Client: The site is an awkward mix: exposed phenylalanines that need a nonpolar cover, surrounded by acidic side chains that are costly to bury without a partner. The target is a DUF1871 domain-containing protein from Staphylococcus massiliensis.

Target sequence: MNNNDLNIELYKLIANWNPMNFDDPTLGDAEVYEVMDQVHQLGEPDKIAHEIQNIYQFSFETTIPYERCKAIADQAVALKSSCKVN

Starting minibinder, 82 residues: GLSKKEILNALKKGKLELYKAAQSGKLTDEMFIEILEELKGLSPLIAEIIEEAKKEAKEGPMSPKDMIDVVSSLIKIIKNSN

The two are predicted to dock like this:
């Protein structure tokens, strides 16, 4: 998977997760891109999960349970790992 | 004036108001303009950006995503400021 494909797959993963259950998931695009930035900047799924909690707490005053954020962080890191073969 | 943290909190609350209205199907151009007018008092920079956003709103219809993206852009600008 090349880097352009990685960003497409990261967007799909995080946008489809739609933790706020928006009828139009694109309403949350700003937060999706913030999560993607954290995935690119951080390597540890635990740190990414905590940053996901911070992002959604700031934007929506909502604490998503850590285990839900950890599941997304683990999947995002797995996508990153499959990309860097080259 | 207001601290960076106080400004960000006020922008967040405005953005959250827009989300709630959009999710319920009640968000209108008039509600968006009212929220923007309240946010203008946060700083001169925000007031300038809001006046430009109001001009663009008059040029054509805005979707709920467009309205929310205006406030998201303000938050990003303030987060990146010193």
């Amino acid at each position: 998977m090349n880097n352009n494909d990685l960003n497409i797959e990261l967007y799909k993963l995080i946008a489809n997760w739609n933790p706020m259950n928006f009828d139009d998931p694109t309403l949350g695009d700003a937060e999706v891109y913030e999560v993607m930035d954290q995935v690119h900047q951080l390597g540890e799924p635990d740190k990414i999960a905590h940053e996901i909690q911070n992002i959604y707490q700031f934007s929506f005053e909502t604490t998503i349970p850590y285990e839900r954020c950890k599941a997304i962080a683990d999947q995002a890191v797995a996508l990153k790992s499959s990309c860097k073969v080259n | 004036g207001l601290s960076k943290k106080e400004i960000l909190n006020a922008l967040k609350k405005g953005k959250l108001e827009l989300y709630k209205a959009a999710q319920s199907g009640k968000l209108t151009d008039e509600m968006f303009i009212e929220i923007l007018e309240e946010l203008k008092g946060l700083s001169p920079l925000i007031a300038e950006i809001i006046e430009e956003a109001k001009k663009e709103a008059k040029e054509g219809p805005m979707s709920p995503k467009d309205m929310i993206d205006v406030v998201s852009s303000l938050i990003k600008i303030i987060k990146n400021s010193n």

Consultant: The binder meets that surface with helix 1, including positions 8 to 23, and helix 4, including 65 to 79. Every structure and binding effect here comes from prediction, not laboratory measurement. Each trial builds on the best design so far, the incumbent, and every change is in the binder.

Client: L16 rests against target F60 and E61, while Q23 touches target F22 and hydrogen-bonds to the backbone of N21 and D23. Tell me plainly whether L16→Y + Q23→R helps or harms binding.

Consultant: It harms predicted binding greatly, leaving no reliable binding mode. Both replacements are larger and may crowd the interface, but either could be responsible.

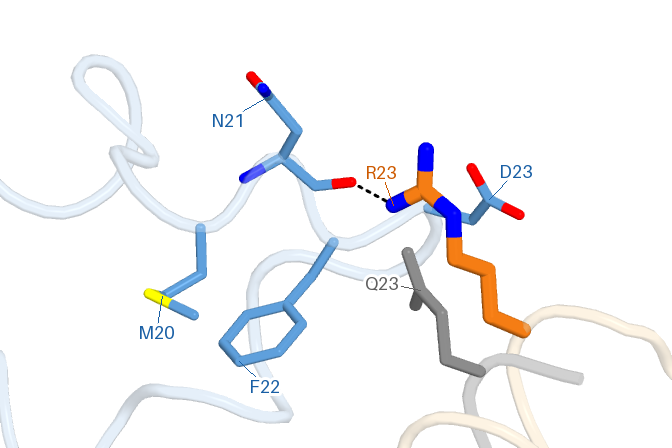
Q23→R near target N21, F22 and D23, with the old side chain gray, the new one orange and target residues blue. These views use one predicted model apiece and draw its polar contacts as dashes; the text goes by what most predictions agree on, which may be fewer bonds.

Client: L8 grazes target F58, and K65 lies against target T26 and forms a salt bridge with D29. How does L8→F + K65→W alter recognition?

Consultant: Predicted recognition worsens sharply, with no trustworthy placement. Tryptophan cannot replace lysine's charge pairing, a plausible cost, though phenylalanine may contribute.

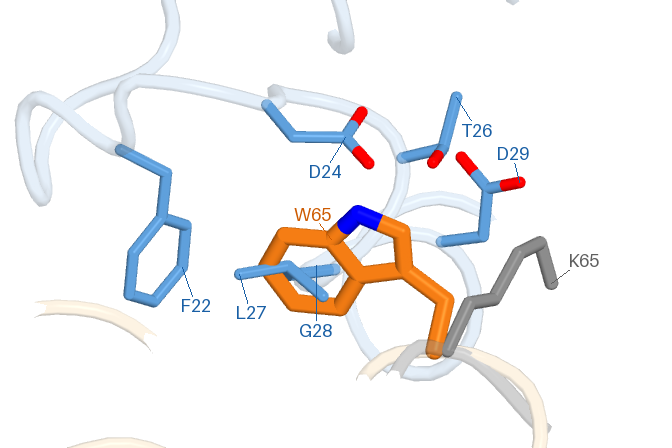
K65→W laid onto the earlier pose, near target T26, L27 and D29.

Client: Back at L16, beside target F60 and E61, does L16→H alone help or hurt?

Consultant: It hurts predicted binding, and the pose becomes uncertain. A polar ring probably covers F60 less well than leucine does.

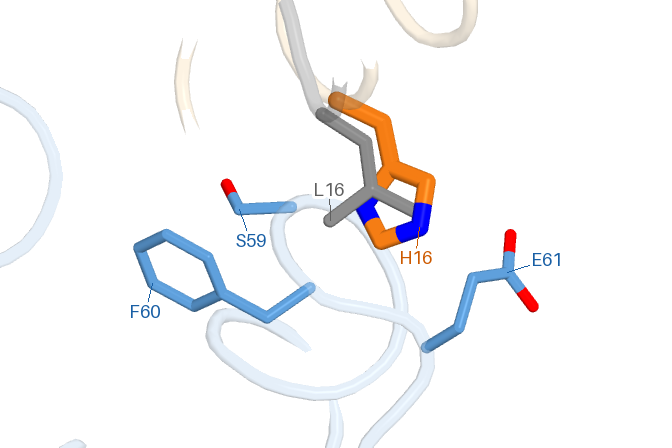
L16→H near target S59, F60 and E61.

Client: K12 lies along target F58 and pairs with E61. Does K12→F make a weaker binder?

Consultant: Yes, much weaker in prediction, with no dependable pose. Lysine offers a carbon chain for the ring and a charged tip for the acid; phenylalanine presumably does only half that job.

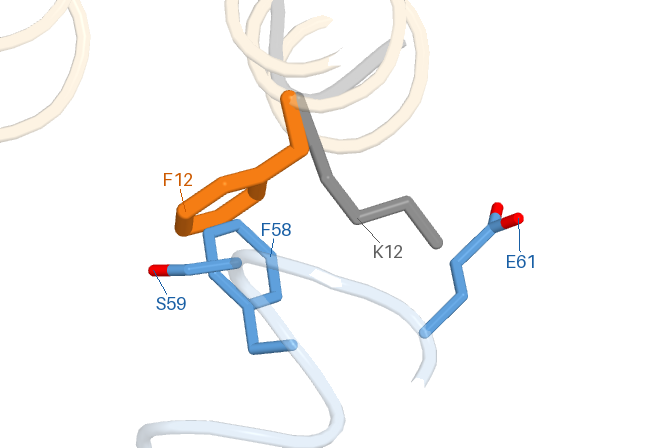
K12→F laid onto the earlier pose, near target F58, S59 and E61.

Client: Q23 contacts the target's N21–D23 loop, and K79 forms a salt bridge with target E34. Would Q23→A + K79→L be a gain or a loss?

Consultant: A predicted loss. Neither replacement keeps a steady contact, and binder Y19 loses both its packing and its backbone hydrogen bond with target L27. Removing polar anchors on both helices may loosen the fit.

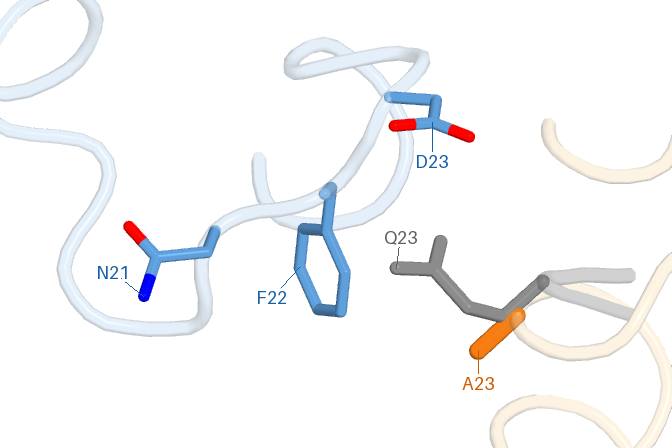
Q23→A near target N21, F22 and D23.

Client: K13, in helix 1, has no lasting target contact. What happens with K13→N?

Consultant: Predicted binding improves, making this the incumbent. N13 just brushes target E61, and binder I68 now rests against target L27. The helices may settle differently, but these contacts don't really explain the gain.

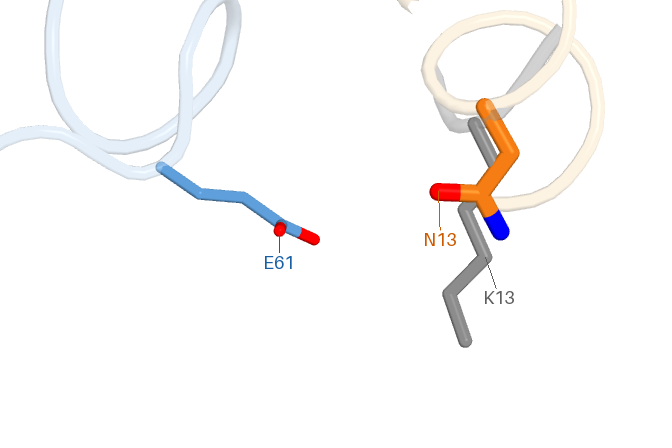
K13→N near target E61.

Client: N13 now brushes target E61, and K65 meets target T26 and D29. Tell me whether N13→I + K65→R helps or harms.

Consultant: It harms modelled binding badly, and no reliable pose emerges. Arginine keeps the charge, so its shape, or a greasy isoleucine beside an acid, may be the trouble.

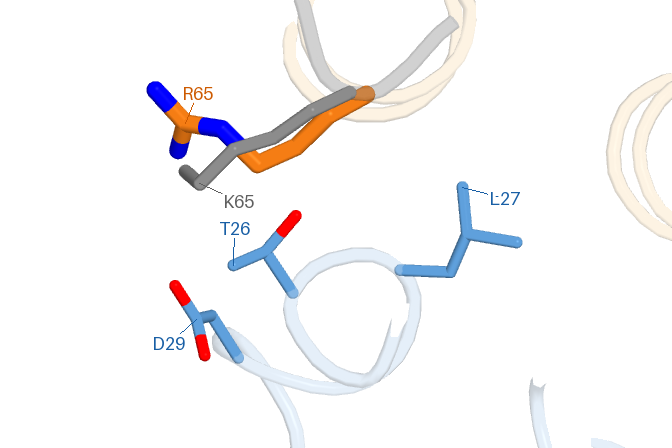
K65→R near target T26, L27 and D29.

Client: How does L16→I alter recognition, given leucine's contact with target F60 and E61?

Consultant: Predicted recognition worsens. Isoleucine keeps both neighbours and adds target S59, so contacts don't explain the decline. Branching next to the backbone may suit this helical position less well.

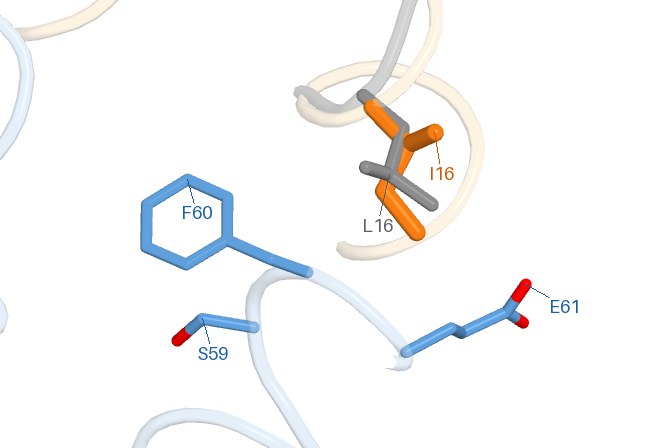
L16→I near target S59, F60 and E61.

Client: K12 now touches target F58 and S59 and pairs with E61. Y19 sits against target F22, L27 and F60, hydrogen-bonding to E31 and the L27 backbone. Does K12→R + Y19→L help or hurt?

Consultant: It helps greatly in prediction, and both changes join the incumbent. R12 keeps lysine's contacts, lies against E61 and adds a hydrogen bond to the F58 backbone. L19 retains F22 and F60 but gives up L27 and the hydrogen bonds; binder I68 also eases off L27. Arginine's broad tip may anchor better, or leucine may fit more easily between the rings. The credit can't be divided.

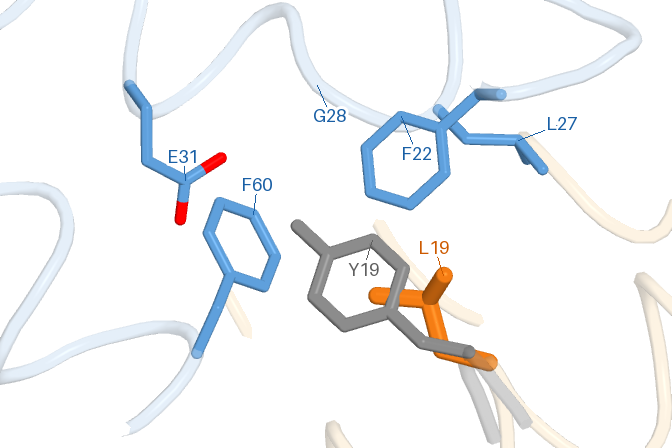
Y19→L near target F22, L27, E31 and F60.

Client: I75 only skims target F58, while K79 leans on it and pairs with target E34. Does I75→M + K79→Q weaken the binder?

Consultant: Yes, predicted binding is far weaker. M75 settles against F58 and binder Q23 regains a hydrogen bond to the target D23 backbone, but Q79 scarcely reaches F58, the salt bridge disappears, and binder R12 stops packing against F58. The lost charge pair and disturbed packing probably outweigh the additions.

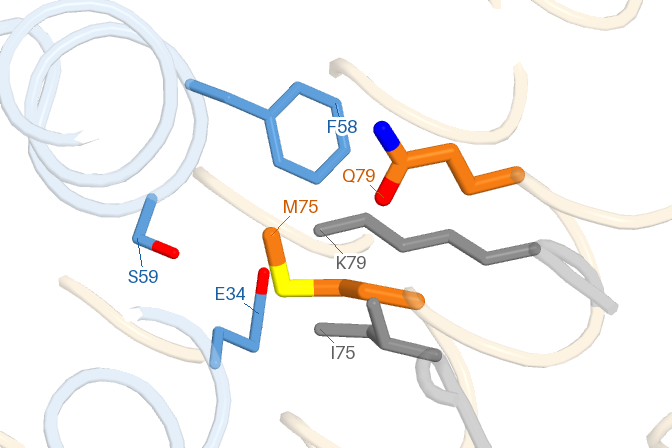
K79→Q and I75→M near target E34, F58 and S59.

Client: L8 now sits against target F58, and K15 pairs with target E31. Would L8→M + K15→Y be a gain or a loss?

Consultant: A large predicted loss, without a credible pose. Depriving E31 of its positive partner is a likely cause, though methionine isn't cleared.

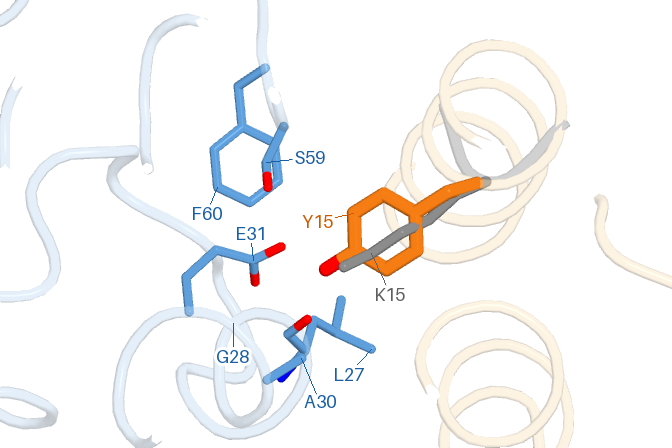
K15→Y laid onto the earlier pose, near target L27, E31 and F60.

Client: R12 engages target F58, S59 and E61, and L19 covers target F22 and F60. What happens with R12→N + L19→F?

Consultant: Predicted binding deteriorates steeply, and the placement is unreliable. Asparagine lacks arginine's reach and charge, while phenylalanine may crowd the target's rings.

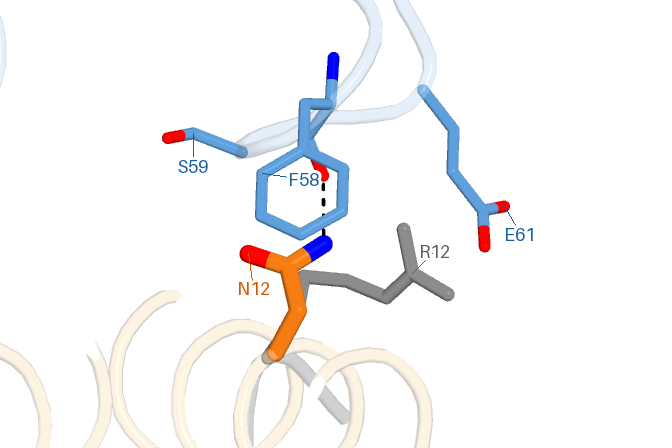
R12→N near target F58, S59 and E61.

Client: L16 still meets target F60 and E61. Tell me plainly whether L16→W helps or harms.

Consultant: It harms predicted binding severely. Tryptophan keeps F60 but loses E61. Since histidine and isoleucine also fall short, this spot appears to select for leucine's shape as well as its greasiness.

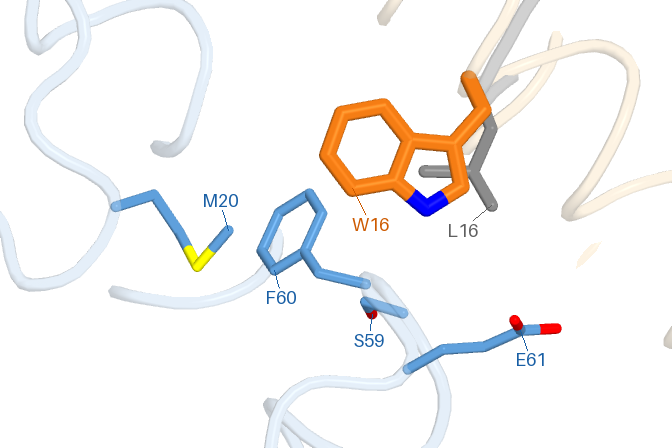
L16→W near target S59, F60 and E61.

Client: R12 spans target F58 to E61, and K79 touches target E34 and F58. How does R12→Q + K79→Y alter recognition?

Consultant: Modelled recognition worsens greatly, with no convincing pose. Both changes remove a positive charge facing a glutamate, which probably matters, though their shares are unknown.

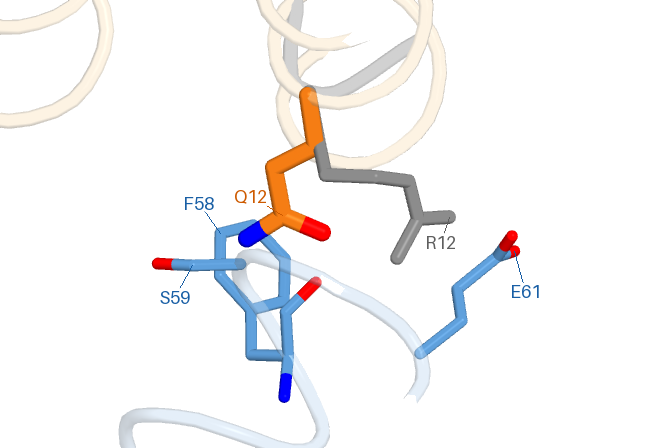
R12→Q laid onto the earlier pose, near target F58, S59 and E61.

Client: In the incumbent, Q23 simply rests on target F22. Does Q23→E help or hurt?

Consultant: Neither: predicted binding is about level, and the incumbent keeps glutamine. Glutamate maintains the F22 contact, suggesting that a similar shape suffices despite the charge.

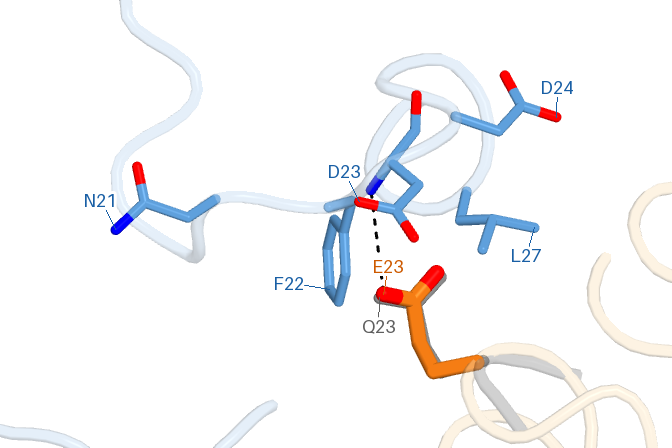
Q23→E near target N21, F22 and D23.

Client: With N13 grazing target E61 and Q23 on target F22, does N13→Q + Q23→Y make a weaker binder?

Consultant: Yes, far weaker by prediction, and the pose is doubtful. Tyrosine may be too bulky for the loop, but lengthening residue 13 could also cost something.

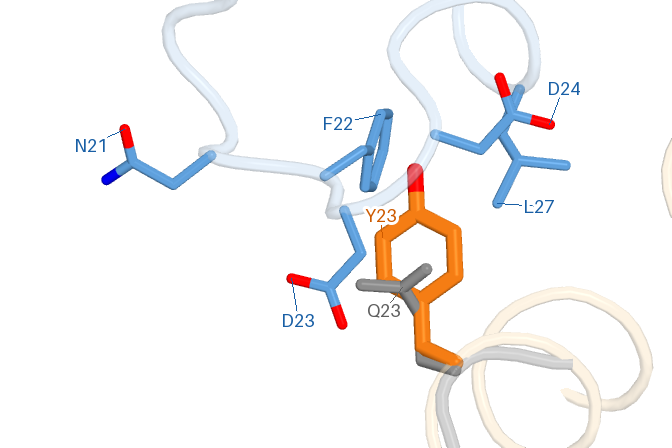
Q23→Y laid onto the earlier pose, near target N21, F22 and D23.

Client: K15 pairs with target E31, and I68 lightly touches target L27. Would K15→R + I68→V be a gain or a loss?

Consultant: A predicted gain, so both are kept. R15 preserves the salt bridge, V68 still skims L27, and binder Q23 recovers hydrogen bonds to the backbone of target N21 and D23. A subtle reseating may be responsible, driven by either change.

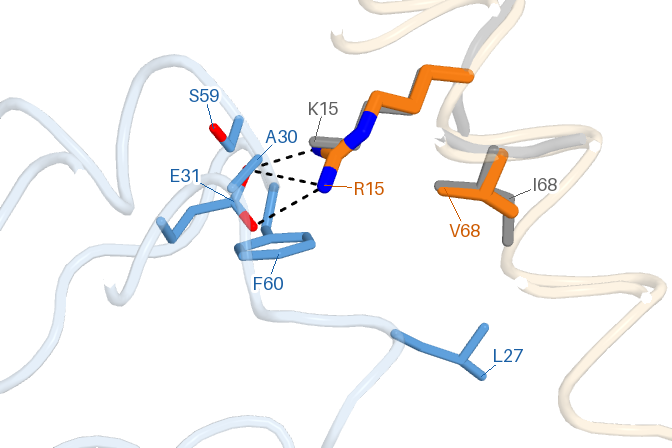
K15→R and I68→V near target L27, E31 and F60.

Client: Which design comes out best overall?

Consultant: That one, carrying K12→R + K13→N + K15→R + Y19→L + I68→V. Its predicted binding is far better than the start's, and its interface is modelled with confidence.

Final sequence: GLSKKEILNALRNGRLELLKAAQSGKLTDEMFIEILEELKGLSPLIAEIIEEAKKEAKEGPMSPKDMVDVVSSLIKIIKNSN

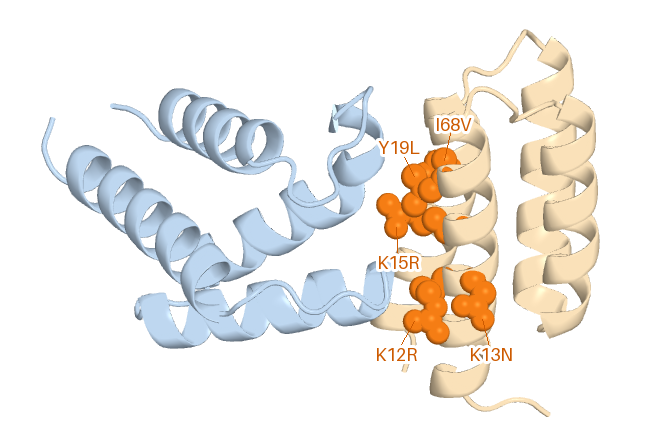
The whole final complex, with the target pale blue, the binder pale orange and side chains that differ from the start as orange spheres.

Client: So what does this target want from a binder?

Consultant: The predictions favor leucines over its aromatic surface: binder L8 on target F58, L16 on F60, and L19 against F22, L27 and F60. Around them they favor long, positive side chains: binder R15 paired with target E31, K65 with D29, and K79 with E34. Binder R12 lies along target F58, S59 and E61 and hydrogen-bonds to the F58 backbone, although its salt bridge is absent from the final model. At the edges, they favor asparagine over lysine at binder position 13, and glutamine at 23 against the target's loop, with glutamate tolerated.

They argue against replacing L16, introducing aromatic bulk, or neutralising the positive positions. The evidence is firmest for leucine at 16 and against phenylalanine at 12, where single changes isolate the effect; most of the rest is inferred from paired changes.